# Mutating a minibinder against a response regulator receiver protein

The target was a response regulator receiver protein from Sphaerotilaceae.

Target sequence: MSRPHFAPDPLDPLLTTREAAMRLGVSLRTVQLWVEAGTLPAGRTPGGHRRIRLSAVEALAQRSGLRAAAQSSQSLQPVITPLDVLLVAASVDQLQVWQEALMPLNGVIAVRGANNGYTGLLQLGRKTPDLLITDLAMPDIDGYAMLLTLAGLHDYSALRVLAITAHTPQQIAERGGLPERVRVLHQPVPAIAVRTWVEGELARLGRTPHPALLG

Starting binder sequence: MSDEIIDEIEKIYNKIFKELKEKVEENDDDDRDELLESLDYFDPNRLQKRVEKYRERKRRGEINEEEEKRFISSLLILLLILFGRFHAILFDQ

Here is the predicted structure of the unmutated complex.
């Protein structure tokens, strides 16, 4: 008898591949290999992310002899991957100011920094971040060209951007504007405004901010 | 001189893209399908179309010096992003 496709009640939740790996006591790569081989049945969300039923994980654990992980009476604790925040500052000093402002969110976010546009672009290429905070007036890279180029790339379609700039709204309009999803703050920008924006993005995603930041 | 710079960027871009696509296609990494999908947006045909549109506007006299610099910057930006992606694939191996 083939496995039913219908979801039972909430007692058979869908797990991420990371959550499945934790329960099975194996690497994320091993889970991914098992999914590809058909050993571990999995589906995809509309966003393209793999989901695996708890019952499938438990059946595999029993069949494969991974009893230590399957016998854990610990409830599955979802491992929430911190939001990836890339900072692209025009200078070392500016980068440090932003890093310090975001320090209280450490653990809920993971911060990567670049103190120039070239390094920022390499970091953007290495891995697509969830949030980008960038100066538009960098001496080495045209920030407008950067943001307009990113808006045309599928991998960056969910990217949320805070642009910090000495340019006035008129100067921005004269340069052709910025993509609608880019939030602009005009210098001088207090460091708290950077943190406040990130907190707003966390709230939009239903994440619980650090209690010290709920003020 | 701008045409020479654009031609050189296209040559480098095409070479890097070809090498990256071949490496991604040869790997059995779980991320293979996601990497191939993201590479589609770096496809040299899309770059070629951008360059063709730019050159048509330039021939019609619709491009000033600031717009030309911004266009060249956008091509360099794409190249740097592509190179970062290539470096990440190599570094993870």

All structures and binding outcomes here are computed predictions, not measurements.

## 1. F91A

Phe91, near the end of the binder's fourth helix, had no lasting contact with the target. Replacing it was computed to be neutral. The pose shifted, but Ala91 also stayed clear of the target, suggesting that the ring added little. The starting design remained the running best.

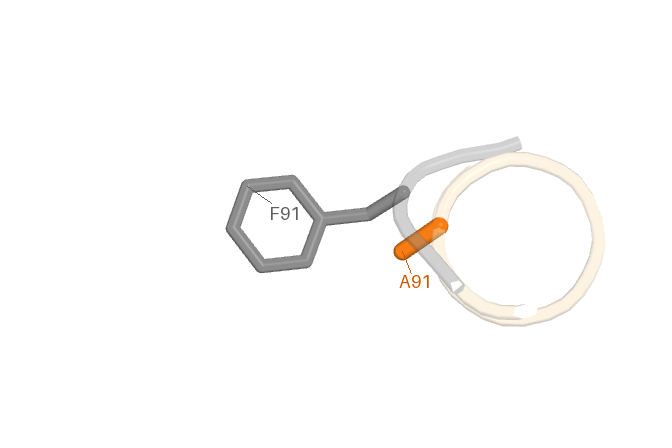
F91A, with the old binder overlaid on the new pose and the old side chain gray, the new orange and no target residue (otherwise blue) near enough to draw. The close-ups each come from a single predicted structure, whose polar contacts are dashed; some don't hold up in repeat predictions, and the text doesn't count them.

## 2. I77V

Ile77, in the fourth helix, packed against the target's Leu121, Ile141, Ala145, Met146 and Thr149. The mutant was expected to be a stronger binder and became the running best. Val77 retained only Leu121, Met146 and Thr149, while binder Phe83 gained contact with target Leu122. A smaller side chain that was still hydrophobic may have let the helix seat better.

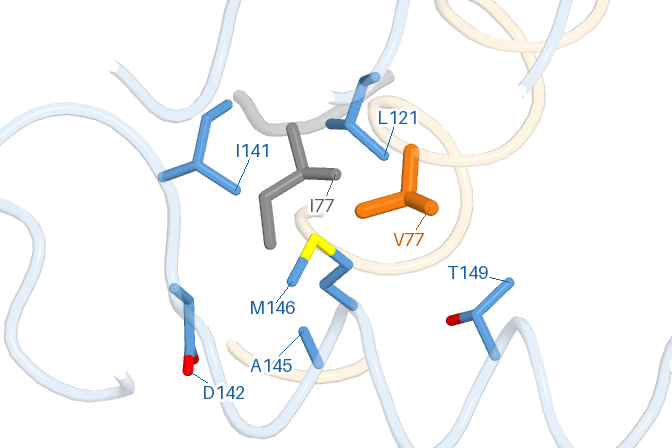
I77V among target Leu121, Ile141, Ala145, Met146 and Thr149.

## 3. A88L + D92S

Ala88, in the fourth helix, rested against target Arg126, and Asp92, in the binder's tail, formed a salt bridge with it. Together the mutations were computed to be unfavorable and were dropped. Neither new residue held a contact, and binder Phe83 left target Leu122, although binder Arg85 and His87 gained interactions. Added bulk or lost charge could have contributed, but the pair did not separate them.

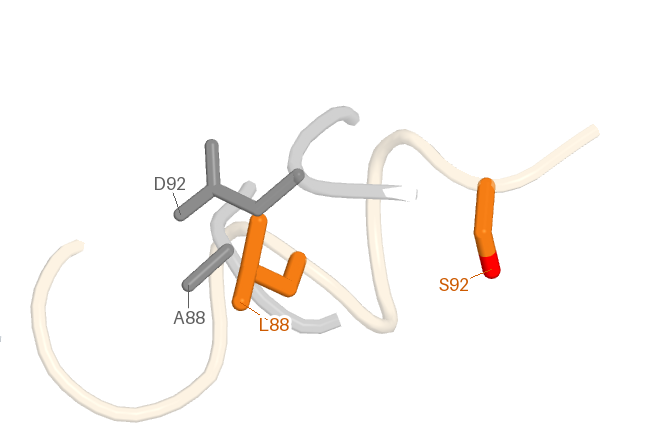
A88L + D92S, with the old binder overlaid on the new pose and no target residue near enough to draw.

## 4. R50A

Arg50, in the binder's third helix, made no persistent target contact. Predicted binding was essentially unchanged, and the running best stood. Ala50 made no contact either. Elsewhere, binder Tyr41 reached target Asp155 and binder Ser74 hydrogen-bonded to target Thr149, without evident benefit.

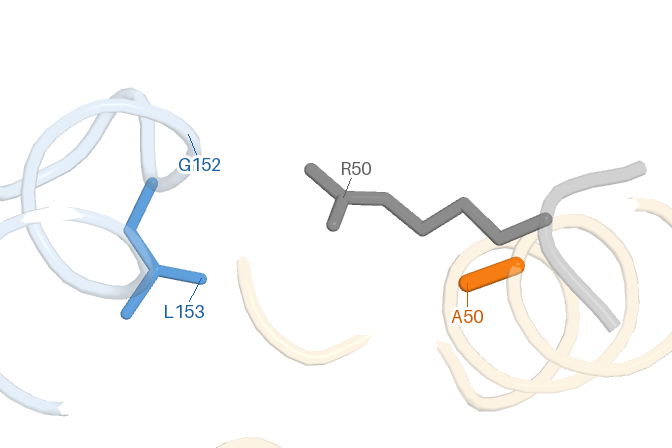
R50A near target Gly152 and Leu153.

## 5. S73A

Ser73, in the fourth helix, only grazed target Asp142 and Ala145. The mutant was expected to bind about as well as the running best and was not kept. Alanine grazed the same residues, so the hydroxyl appeared dispensable.

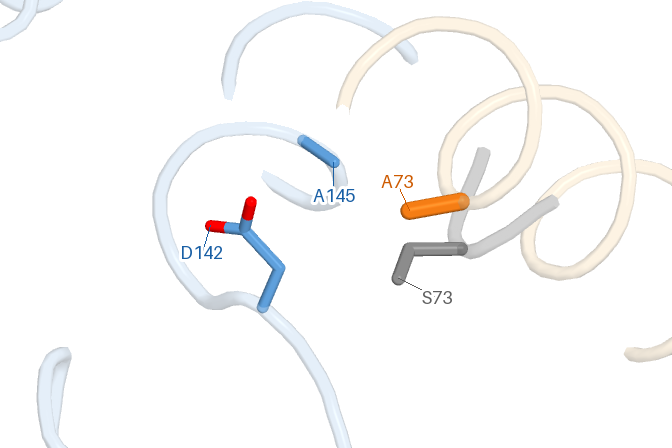
S73A beside target Asp142 and Ala145.

## 6. R50Q + G84D

Binder Arg50 had no stable contact, while Gly84, in the fourth helix, lightly touched target Leu122, Gly125 and Arg126. This mutant was expected to be a much weaker binder and was discarded. It yielded no reliable pose. Since position 50 had tolerated alanine, Asp84 was the likelier cause, though it was not tested alone. A charged side chain may not fit where glycine lay against the target helix.

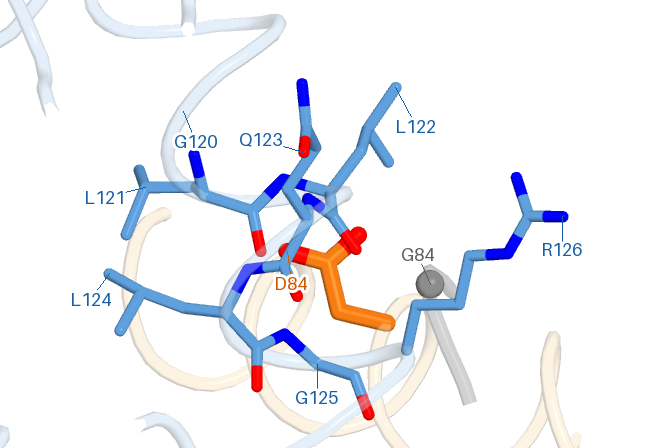
G84D, with the mutant overlaid on the earlier pose, beside target residues Gly120 through Arg126.

## 7. L78P

Leu78, in the fourth helix, packed against target Thr149 and Leu153. Proline was computed to make little difference and was not adopted. It merely brushed Thr149, but in a shifted pose binder Glu66 formed a salt bridge with target Arg175, and binder Ser73 hydrogen-bonded to the backbone of target Asp142. These gains may have offset the lost packing and the strain proline usually puts on a helix.

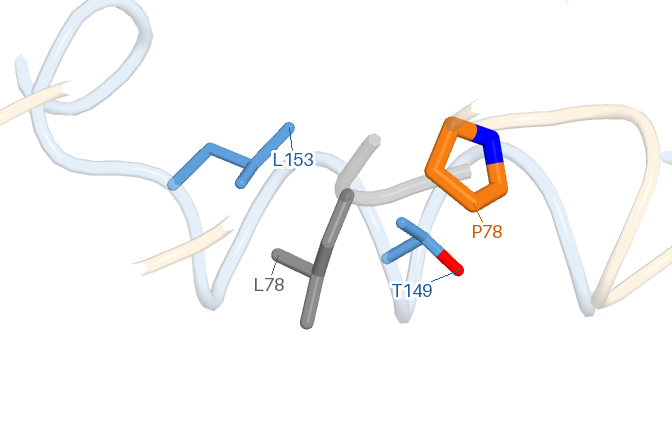
L78P beside target Thr149 and Leu153.

## 8. E34N + Q93S

Glu34, in the binder's second helix, made glancing contact with target Arg18, and the terminal Gln93 had no regular partner. The pair was computed to be neutral, leaving the running best in place. Neither replacement engaged the target. Binder Arg85 gained a hydrogen bond to target Thr128, while binder Ala88 lost target Arg126, apparently an even exchange.

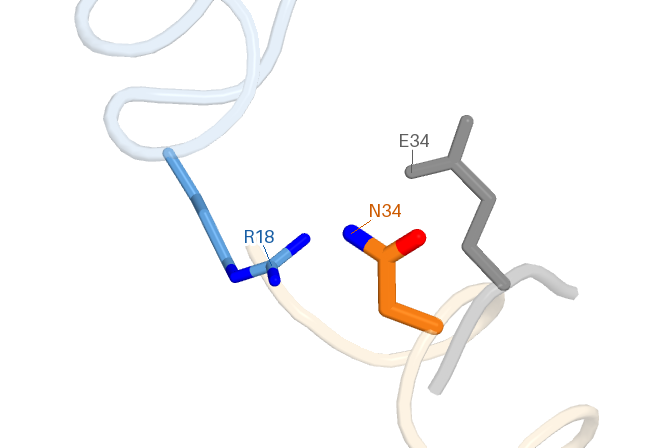
E34N near target Arg18.

## 9. F83V

Phe83, in the fourth helix, lay against target Leu122. No real change in binding was predicted, and phenylalanine stayed. Valine still reached Leu122, so a ring seemed unnecessary. The pose shifted, with binder Arg85 hydrogen-bonding to target Thr128 and binder His87 replacing Ala88 and Asp92 at target Arg126. That arginine could apparently be engaged in several ways.

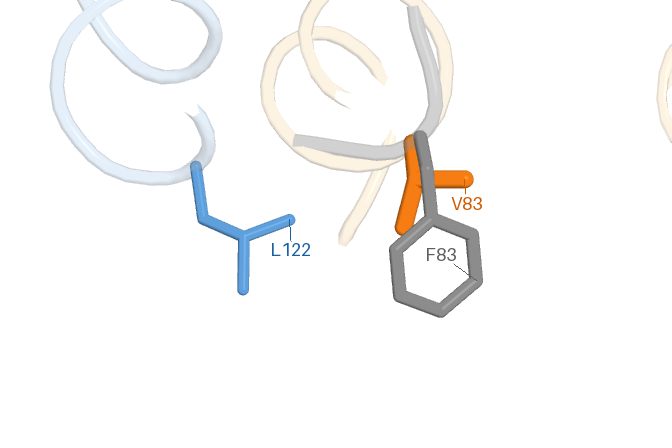
F83V beside target Leu122.

## 10. A88G

Binder Ala88 packed against target Arg126. Removing its methyl group was computed to be neutral, and the mutation was not carried forward. Gly88 only skimmed the arginine in a shifted pose, suggesting that this contact mattered little.

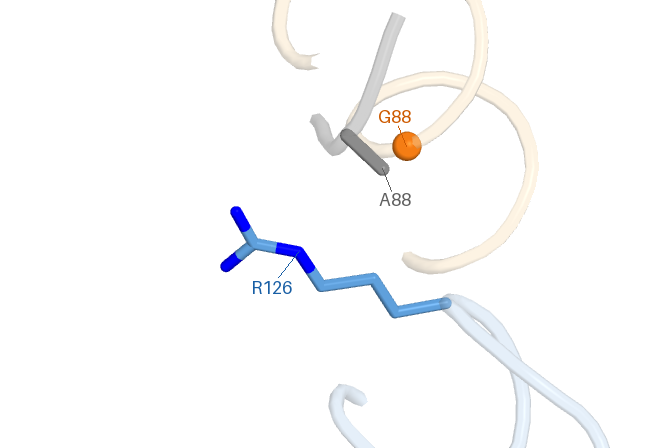
A88G beside target Arg126.

## 11. D30L + I81L

Asp30, in a binder loop, had no sustained contact in the running best, while Ile81, in the fourth helix, packed against target Leu121, Gly125 and Tyr156. The combination was computed to be favorable and became the running best. Leu81 kept those partners and added Leu124 and Leu150. Leu30 just touched target Arg29, and binder Tyr41 reached target Asp155. Leucine branches farther from the backbone than isoleucine and may have filled the hydrophobic patch better, but neither mutation was tested alone.

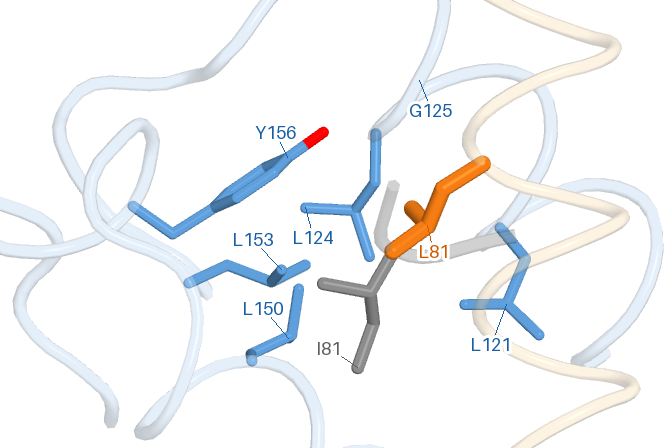
I81L among target Leu121, Leu124, Gly125, Leu150, Leu153 and Tyr156.

## 12. L30K + R70F

Binder Leu30 grazed target Arg29. Arg70, in the fourth helix, formed a salt bridge with target Asp142, packed against Ala145 and hydrogen-bonded to the Arg175 backbone. The mutant was expected to be neither stronger nor weaker and was set aside. Lys30 held no contact, while Phe70 packed against target Tyr144, Ala145 and Leu148. Hydrophobic packing may have compensated for the lost polar bonds.

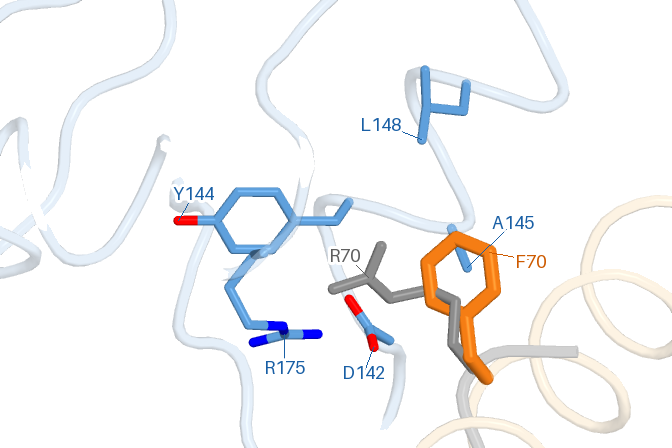
R70F among target Asp142, Tyr144, Ala145, Leu148 and Arg175.

## 13. R85K

Arg85, in the fourth helix, packed against target Gly125, hydrogen-bonded to its backbone and formed a salt bridge with Asp155. With lysine, the design was expected to be a stronger binder and took over as the running best. Lys85 kept the packing and salt bridge but lost the hydrogen bond. Binder Ser38 now hydrogen-bonded to target Asp155 as Tyr41 left it, and binder Asp29 and Leu30 engaged target Arg29 and Leu33, respectively. The slimmer cation may have let these regions settle closer while preserving the charge pair.

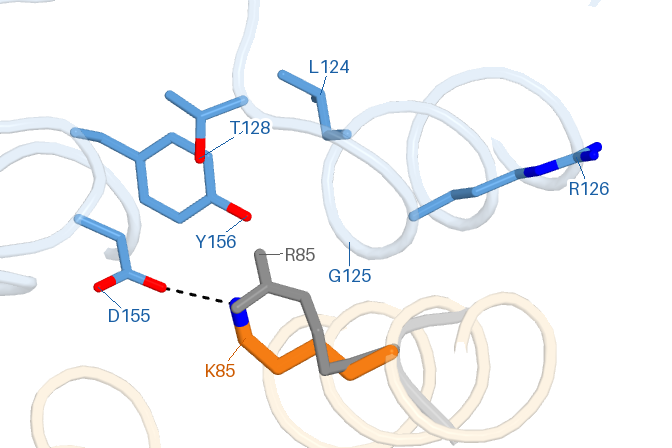
R85K among target Leu124, Gly125, Arg126, Thr128, Asp155 and Tyr156.

## 14. V77N

Binder Val77 sat against target Leu121, Met146 and Thr149. Asparagine was computed to be highly unfavorable, so valine was retained. No dependable pose emerged. Although similar in size, the polar amide probably could not replace its hydrogen bonds to water on this largely hydrophobic surface.

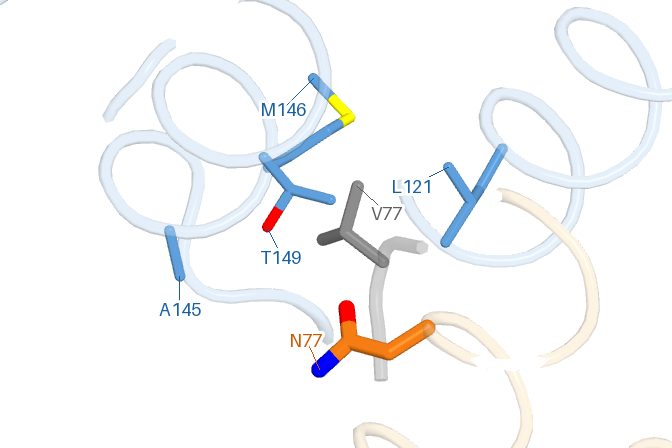
V77N among target Leu121, Ala145, Met146 and Thr149.

## 15. Y41E

Tyr41, in the binder's second helix, leaned on target His154. The computed effect was negligible, and the running best was unchanged. Glu41 packed against target Leu153 and His154 and hydrogen-bonded to the backbone of His154 and Asp155. Its charge lay near that of Asp155, however, and the salt bridge between binder Asp29 and target Arg29 disappeared. The gains and costs may have canceled.

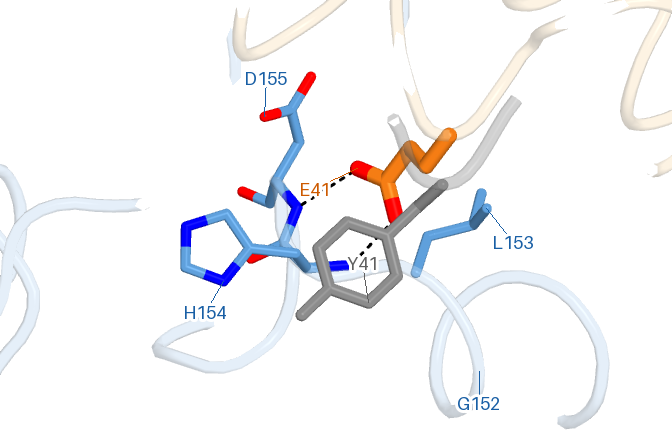
Y41E beside target Gly152, Leu153, His154 and Asp155.

## 16. K85V

Binder Lys85 packed against target Gly125 and paired with Asp155. The mutant was expected to be a far weaker binder and was not kept. Valine retained Gly125 but could form no salt bridge. Binder Ser38, Phe42 and Arg70 also lost interactions with target Asp155, Leu153 and Asp142, respectively. A long, positive side chain here seemed to anchor the wider interface.

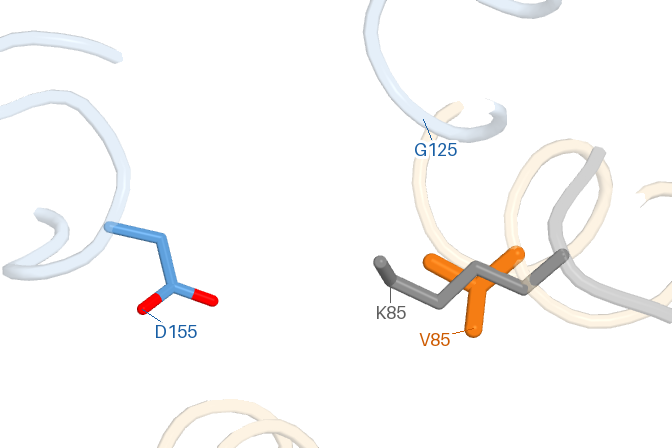
K85V beside target Gly125 and Asp155.

## The final design

The overall best was the mutant from trial 13, carrying D30L + I77V + I81L + R85K. It had a confidently modeled interface and was expected to be a much stronger binder than the starting design.

Final binder sequence: MSDEIIDEIEKIYNKIFKELKEKVEENDDLDRDELLESLDYFDPNRLQKRVEKYRERKRRGEINEEEEKRFISSLLVLLLLLFGKFHAILFDQ

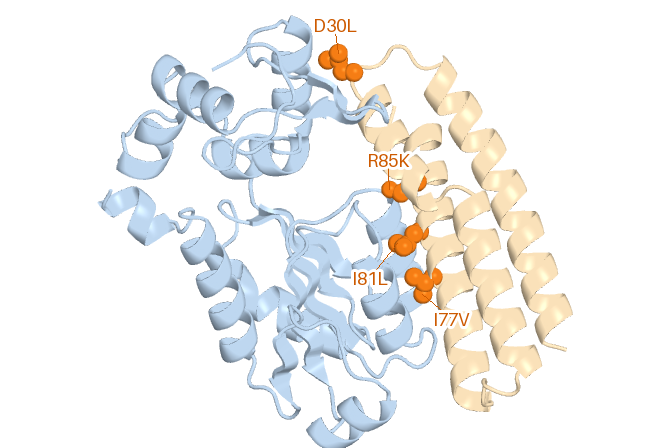
The final complex, with the target pale blue, the binder pale orange and the side chains that differ from the start as orange spheres.

## What the target wanted

The predictions favored a hydrophobic face on the binder's fourth helix, with Val77, Leu78, Leu80 and Leu81 covering the target surface around Leu121, Met146, Thr149 and Leu150. Position 77 did best with a compact nonpolar side chain. Leucine at 81 reached more of the patch, though it arrived together with Leu30. At 85, the predictions favored a positive charge facing target Asp155, with lysine ahead of arginine.

Around this core, binder Arg70 paired with target Asp142, and binder Asp31, Asp33 and Glu37 paired with target Arg29, Arg44 and Arg51, respectively. Those three acidic residues were never varied. Binder positions 41, 50, 73, 78, 83 and 91 each tolerated a substitution without predicted gain.

The predictions argued against a polar residue at 77, a short uncharged one at 85 and, less certainly, added bulk or charge at 84. They also disfavored combining a larger residue at 88 with loss of the acid at 92.